# Fitting a nanobody to a bacterial toxin-antitoxin protein

A lone cysteine sits at the end of a helix in our target, the cytotoxic translational repressor of a toxin-antitoxin stability system from Bacteria candidate phyla. Around it lies the binding site, a hydrophobic surface bordered by charged residues, a loop and a strand. All structures and binding outcomes here come from computation, and none has been measured.

Target sequence: MDKIEKFLAKLTAKERELVATLIRRAICGDLNGLDVKKLKGFGGLYRIRDGKIRVVFEKVDPVNKIVNVDFRDRVYKNL

Starting nanobody (VHH): DVQLVESGGGLVQPGGSLRLSCAASESNFNFIQLAWYRQGPGEQRELVAVITIGDFTKYADSVKGRFTISRDNAKNMVYLLMSNLRPEDTAVYYCNRYREGPWGQGTQVTVSS

A model of the two together, with the target as the first chain:
């Protein structure tokens, strides 16, 4: 099972909707109003923070690539 | 181990259609980001189409309106439906995870009268 799929299985229905929204926004580059930070040392990686949830994505053309989604510090493991 | 296998290439006349397939073992494609690439004779490999999480899609300008990428999660398949084919679409087509390697053998598409 994909690690993102495993993570989503741990969430409530409301939390899964939030994460799905964050993922779609990250893919499309629709970042206005999101808590976004560039990850130093990773060249083109960014993270969205929303409560305990982190979405890591790579800014690339033509659409951004989702790298990982997890709780807080777990999202950075094995980057 | 997850492997991606391309199939469905062949010889087709200009204006024709062809559907390429990309199969993966053991994965739920809802959460996999897949892309089709192609490399024509003497050319650099180029992105053709990408399908991302939530079925968001994007196409190279050269194929917009003619090619459609789609996903069948029940079969763990991603497809590239190619319509109104032109000789310049002749290439080896590759399916891979978006912005990852290594490359498989690909599937040859030849558009010729």
């Amino acid at each position: 099972m994909d690690k993102i799929e495993k993570f989503l299985a741990k969430l409530t229905a409301k939390e899964r909707e939030l994460v799905a929204t964050l993922i779609r926004r990250a893919i499309c580059g629709d970042l206005n109003g999101l808590d976004v930070k560039k990850l130093k040392g990773f060249g083109g990686l960014y993270r969205i923070r929303d409560g305990k949830i982190r979405v890591v994505f790579e800014k690339v053309d033509p659409v951004n690539k989702i790298v990982n989604v997890d709780f807080r510090d777990r999202v950075y493991k094995n980057l | 181990d997850v492997q991606l296998v391309e199939s469905g290439g062949g010889l087709v006349q200009p204006g024709g259609s062809l559907r390429l397939s990309c199969a993966a073992s053991e994965s739920n494609f809802n959460f996999i980001q897949l892309a089709w690439y192609r490399q024509g004779p003497g050319e650099q490999r180029e992105l053709v189409a990408v399908i991302t999480i939530g079925d968001f899609t994007k196409y190279a300008d050269s194929v917009k309106g003619r090619f459609t990428i789609s996903r069948d999660n029940a079969k763990n398949m991603v497809y590239l439906l190619m319509s109104n084919l032109r000789p310049e679409d002749t290439a080896v087509y590759y399916c891979n995870r978006y912005r990852e390697g290594p490359w498989g053998q690909g599937t040859q598409v030849t558009v010729s009268s």

Numbering is sequential along each chain and follows no antibody scheme. Initially, the binder's CDR1 loop touches target Glu5, Leu8 and Ile66. CDR2 covers target Ile23, Ile27 and the cysteine, Cys28, while CDR3 lies along target Glu58 to Lys65. Each variant is made from the best design so far, the parent, and compared with it.

## Variant 1

Gln33→Asn + Tyr98→Arg ranks far worse. In the parent, CDR1's Gln33 hydrogen-bonds to the backbone of target Ile66, and CDR3's Tyr98 lies against target Val60, Val63 and Lys65. The variant cannot be placed reliably, so its contacts are unknown. The shorter asparagine may fail to reach the backbone, but neither mutation is isolated here.

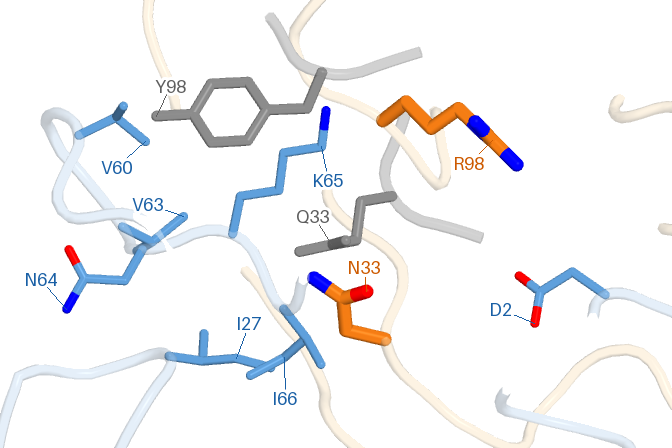
Tyr98→Arg and Gln33→Asn near target Val63, Lys65 and Ile66, with old side chains gray, new ones orange and target residues blue. In every panel, a dashed line is a polar contact in that particular model; the text counts only contacts that most of the models share.

## Variant 2

Predicted binding is weaker with Phe31→Leu + Glu100→Leu. In CDR1, Leu31 retains the contact with target Leu8 but trades Glu5 for Ala9 and Arg16. In CDR3, Leu100 cannot form glutamate's salt bridge with target Lys65. The binder also shifts, and its Gln33 loses the backbone hydrogen bond. Either polar loss could contribute.

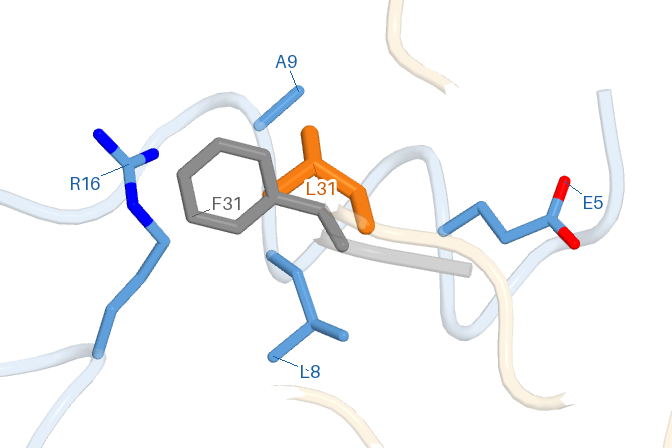
Phe31→Leu beside target Glu5, Leu8, Ala9 and Arg16, with the old binder overlaid on the new pose.

## Variant 3

Ile53→Leu + Lys58→Tyr, both in CDR2, ranks far better and becomes the parent. Leu53 stays against target Ile23 but leaves Ile66, while Tyr58 meets target Pro62 and Val63, as lysine did.

The binder settles differently: its Ile32 reaches target Ile4 and Ile66, its Gln33 adds a hydrogen bond to the backbone of target Asn64, and its Phe31 leaves target Glu5 and Leu8. This reseating may explain the gain, for which the two mutations share credit.

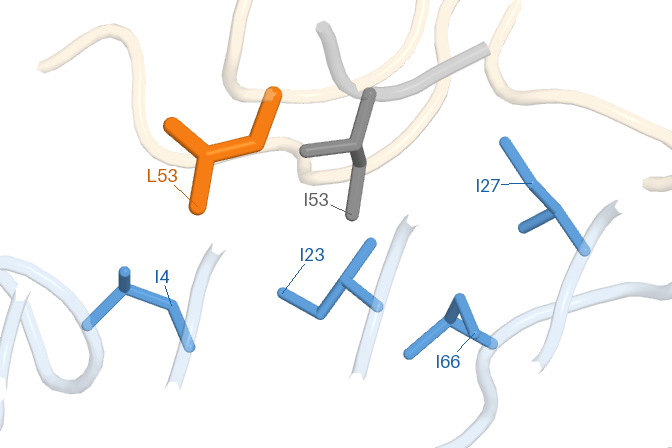
Ile53→Leu among target Ile4, Ile23, Ile27 and Ile66.

## Variant 4

Tyr58→Lys + Gly101→Arg is predicted to be harmful. The restored lysine still touches target Pro62 and Val63, and CDR3 position 101 has no lasting contact before or after. Binder Ile32, however, loses target Ile4 and Ile66. A ring at 58 may suit the nonpolar loop residues better, though the added arginine could also be responsible.

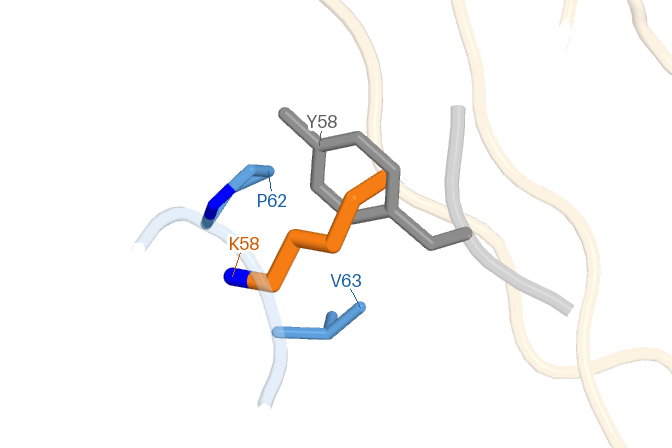
Tyr58→Lys beside target Pro62 and Val63.

## Variant 5

With Asn28→Thr + Tyr98→Arg, predicted binding is stronger, and both mutations are carried forward. CDR1's Asn28 only grazes target Asp2 and Glu5, and threonine makes no stable contact. Like tyrosine, Arg98 touches target Lys65 and hydrogen-bonds to the Val63 backbone. It gives up nonpolar contact with Val63 but adds a bond to the Asn64 backbone, as befits a good donor facing carbonyls.

The pose moves, bringing binder Asn30 to target Leu8 and Arg16, while binder Gln33 releases target Asn64. Arg98 also appears in variant 1, so that result probably reflects Asn33 or the different parent.

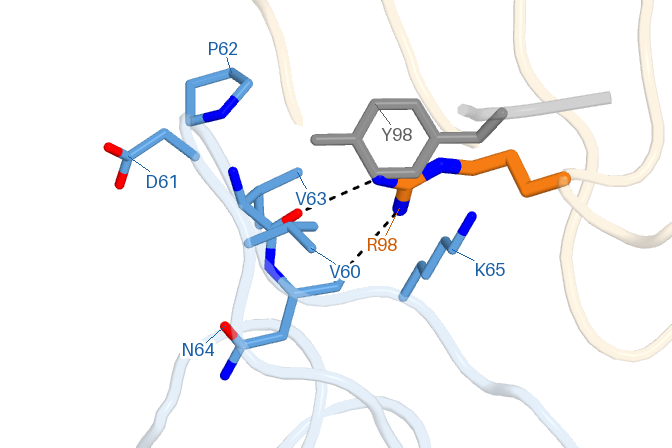
Tyr98→Arg along the target segment from Val60 to Lys65.

## Variant 6

The single CDR1 mutation Glu26→Leu is predicted to be advantageous and gives the new parent. Glutamate hydrogen-bonds to the backbone of target Met1 but holds its negative charge near target Glu5. Leucine merely brushes target Asp2 and Glu5. Relief of repulsion is the likely benefit, apparently outweighing the lost hydrogen bond.

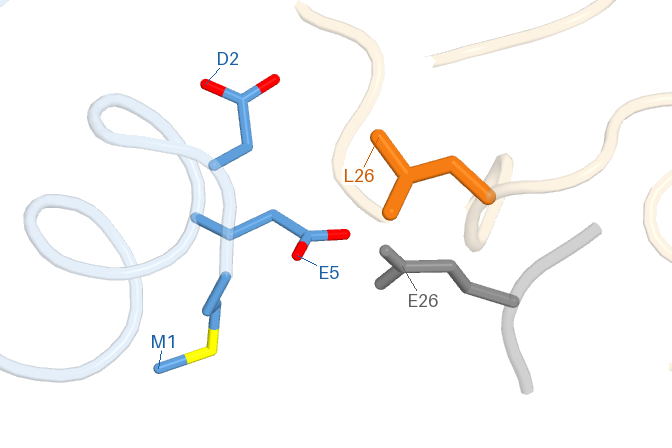
Glu26→Leu near target Met1, Asp2 and Glu5.

## Variant 7

Leu53→Tyr + Gly54→Leu is predicted to be very damaging. The parent's Leu53 now nestles among target Leu8, Val19, Ala20 and Ile23. Tyrosine exchanges Ile23 for Arg16, and Leu54 presses against target Arg16 and Ala20, where glycine only skims Ala20. Binder Phe29 loses its hold on target Arg16, including a backbone hydrogen bond. Extra bulk in CDR2 may be displacing CDR1 from the helix.

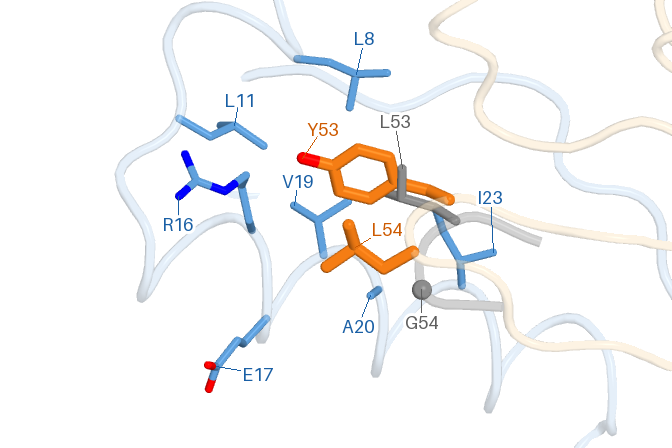
Leu53→Tyr and Gly54→Leu facing target Leu8, Arg16, Val19, Ala20 and Ile23.

## Variant 8

Thr52→Val + Leu53→Ile ranks worse. Val52 keeps target Ile23 and adds Ile27, while Ile53 trades target Val19 for Arg16. Binder Phe29 again loses target Arg16, and gains elsewhere do not compensate. Branching close to the backbone may fit this hollow less well than leucine's shape does, although Val52 could share the blame.

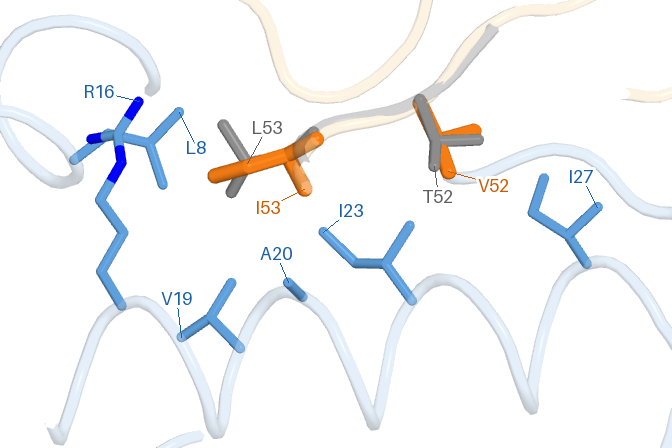
Leu53→Ile and Thr52→Val near target Arg16, Val19, Ile23 and Ile27.

## Variant 9

Predicted binding is much weaker for Leu26→Glu + Arg98→Leu. Glu26 puts negative charge back beside target Glu5, reversing variant 6. The Leu98 side chain cannot hydrogen-bond to the backbone of target Val63 and Asn64, and scarcely reaches Lys65. Both changes plausibly contribute.

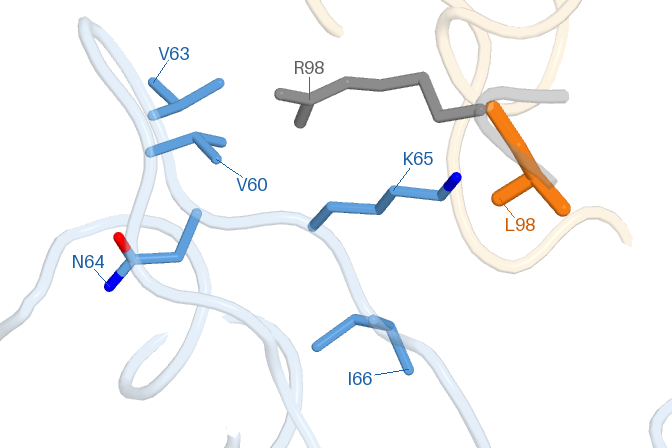
Arg98→Leu beside target Val63, Asn64 and Lys65.

## Variant 10

Leu26→Glu + Arg98→Phe ranks far worse. Phe98 rests against target Val63 and Lys65 without arginine's hydrogen bonds. The binder shifts, leaving Glu26 with no consistent partner and pulling its Phe29 and Asn30 off target Arg16 and Leu8, respectively. Nonpolar contact seems a poor substitute at 98, but Glu26 confounds the comparison.

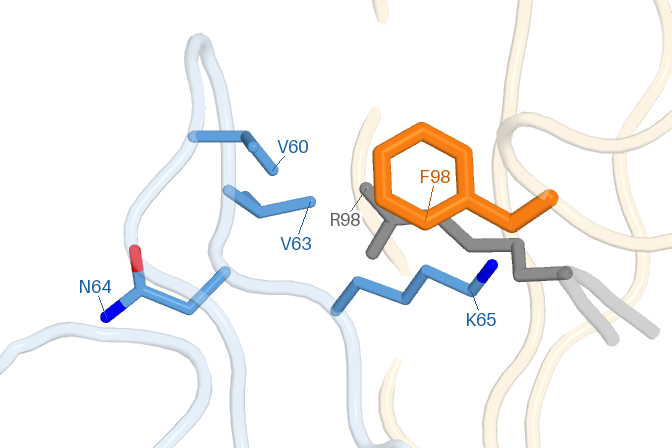
Arg98→Phe with target Val60, Val63, Asn64 and Lys65.

## Variant 11

Leu53→Arg + Arg98→Trp is predicted to be severely harmful. No dependable pose emerges, so new contacts cannot explain the result. On chemical grounds, arginine would bring charge into the hydrophobic hollow around target Val19 and Ile23, and tryptophan is unlikely to reproduce Arg98's bonds to the target loop.

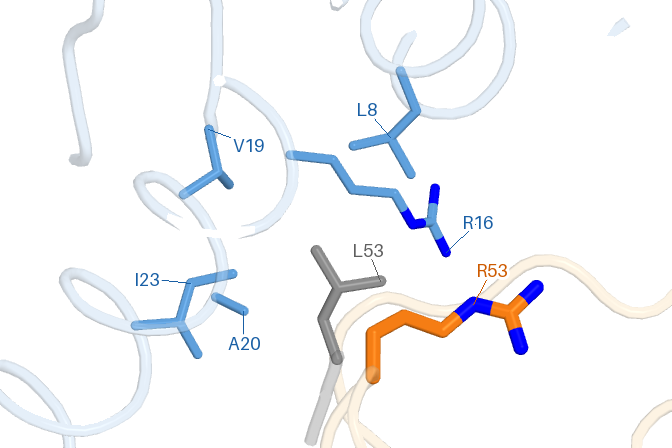
Leu53→Arg near target Leu8, Val19, Ala20 and Ile23, with the variant overlaid on the parent's pose.

## Variant 12

Phe29→Tyr is predicted to be tolerated, ranking about level with the parent, which is retained. Both CDR1 residues lie against target Arg16 and hydrogen-bond to it through their own backbone. Tyrosine adds another hydrogen bond to that arginine, perhaps worth little because water competes for the same groups.

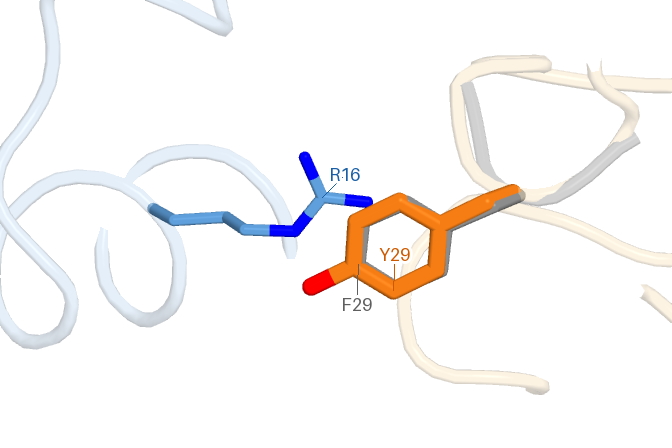
Phe29→Tyr beside target Arg16.

## Variant 13

Leu26→Tyr + Leu53→Val weakens predicted binding. Tyr26 finds no regular contact, where leucine has only glancing ones. Val53 keeps target Ala20 and Ile23 but falls short of Leu8 and Val19. An underfilled hollow is the likelier cause, though it is not tested alone.

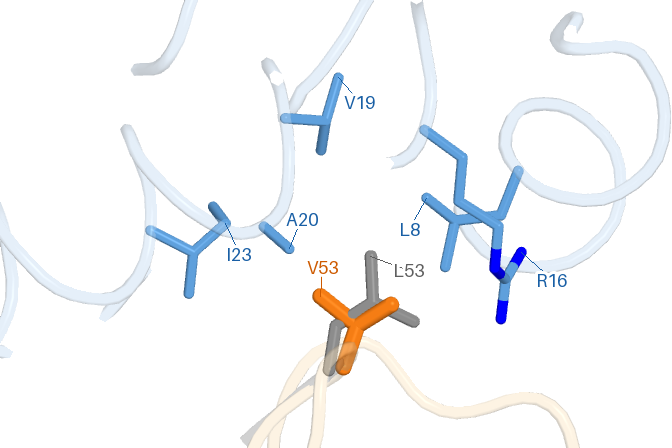
Leu53→Val among target Leu8, Val19, Ala20 and Ile23.

## Variant 14

In CDR3, Arg99→Met is predicted to be harmless but brings no gain, so the parent stays. Methionine preserves the contact with target Ile4 and loses the salt bridge to Asp2. That bridge appears dispensable, possibly because binder Arg97 also pairs with target Asp2.

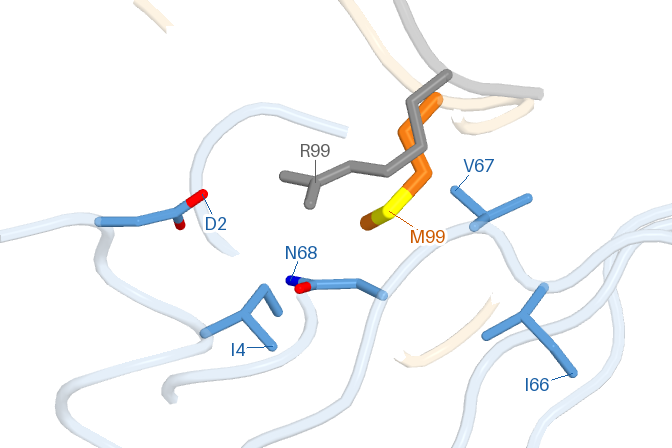
Arg99→Met near target Asp2, Ile4 and Ile66.

## Variant 15

Phe56→Gly ranks worse. The parent's CDR2 ring covers target Arg24 and Cys28, whereas glycine hardly reaches Arg24. A new salt bridge from binder Arg97 to target Glu5 does not make up the difference. This single mutation suggests that covering the helix end matters, although glycine may also loosen CDR2.

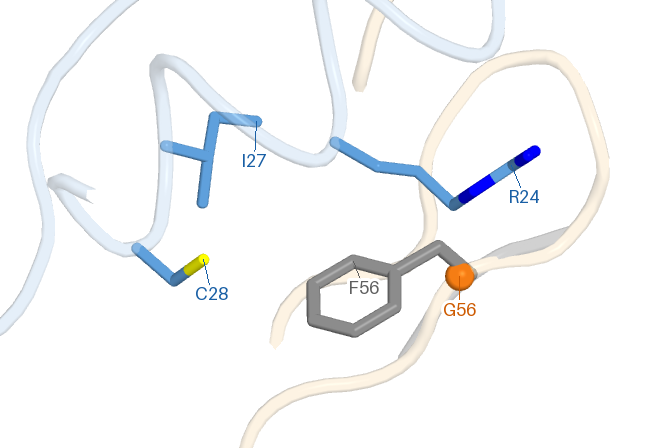
Phe56→Gly opposite target Arg24, Ile27 and Cys28.

## Variant 16

Val50→Leu + Arg98→Glu is predicted to be damaging. CDR2 position 50 remains marginal, with leucine just grazing target Ile27 and Val63. Glu98 cannot donate arginine's hydrogen bonds to the target loop. Binder Arg99 bonds to the backbone of target Val63 instead and leaves Asp2, while binder Phe29 loses target Arg16. The charge reversal is the more plausible cause, but the pairing leaves this open.

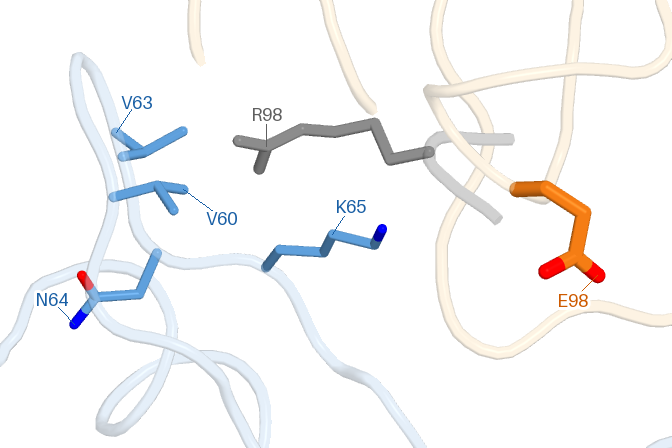
Arg98→Glu beside target Val60, Val63, Asn64 and Lys65.

## What this target wants from a binder

The best design is variant 6, which carries Glu26→Leu + Asn28→Thr + Ile53→Leu + Lys58→Tyr + Tyr98→Arg. It ranks far better than the start, and its interface is predicted with confidence.

Final sequence: DVQLVESGGGLVQPGGSLRLSCAASLSTFNFIQLAWYRQGPGEQRELVAVITLGDFTYYADSVKGRFTISRDNAKNMVYLLMSNLRPEDTAVYYCNRRREGPWGQGTQVTVSS

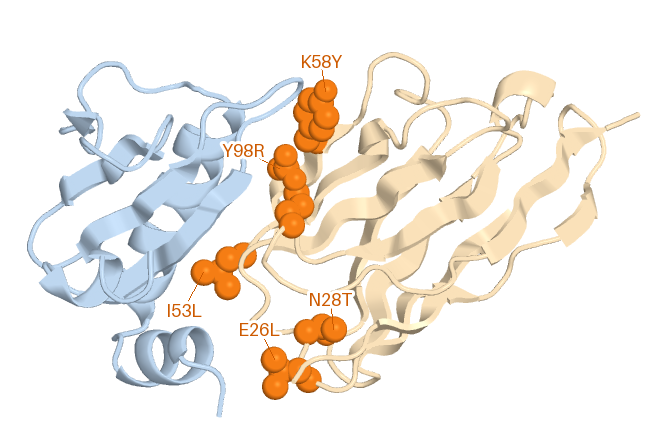
The final complex, with the target pale blue, the binder pale orange and side chains that differ from the start as orange spheres.

The predictions favor hydrophobic coverage of the target's helices. Leucine at binder position 53 fills the hollow formed by target Leu8, Val19, Ala20 and Ile23, and a ring at 56 covers target Arg24 and Cys28. Binder Ile32, never mutated, adds nonpolar contact around target Ile4 and Ile66.

Along the loop and strand, they favor hydrogen bonds to the target's backbone, from binder Arg98 to Val63 and Asn64 and from binder Gln33 to Ile66, with Tyr58 resting against target Val63. There is more freedom at binder position 29, which accepts phenylalanine or tyrosine, and at 99, which accepts arginine or methionine.

The clearest things to avoid in the binder are a negative charge at 26, near target Glu5, and stripping away the side chain at 56. Paired mutations also argue against smaller, beta-branched, bulkier or charged residues at 53, and against nonpolar or acidic replacements for Arg98.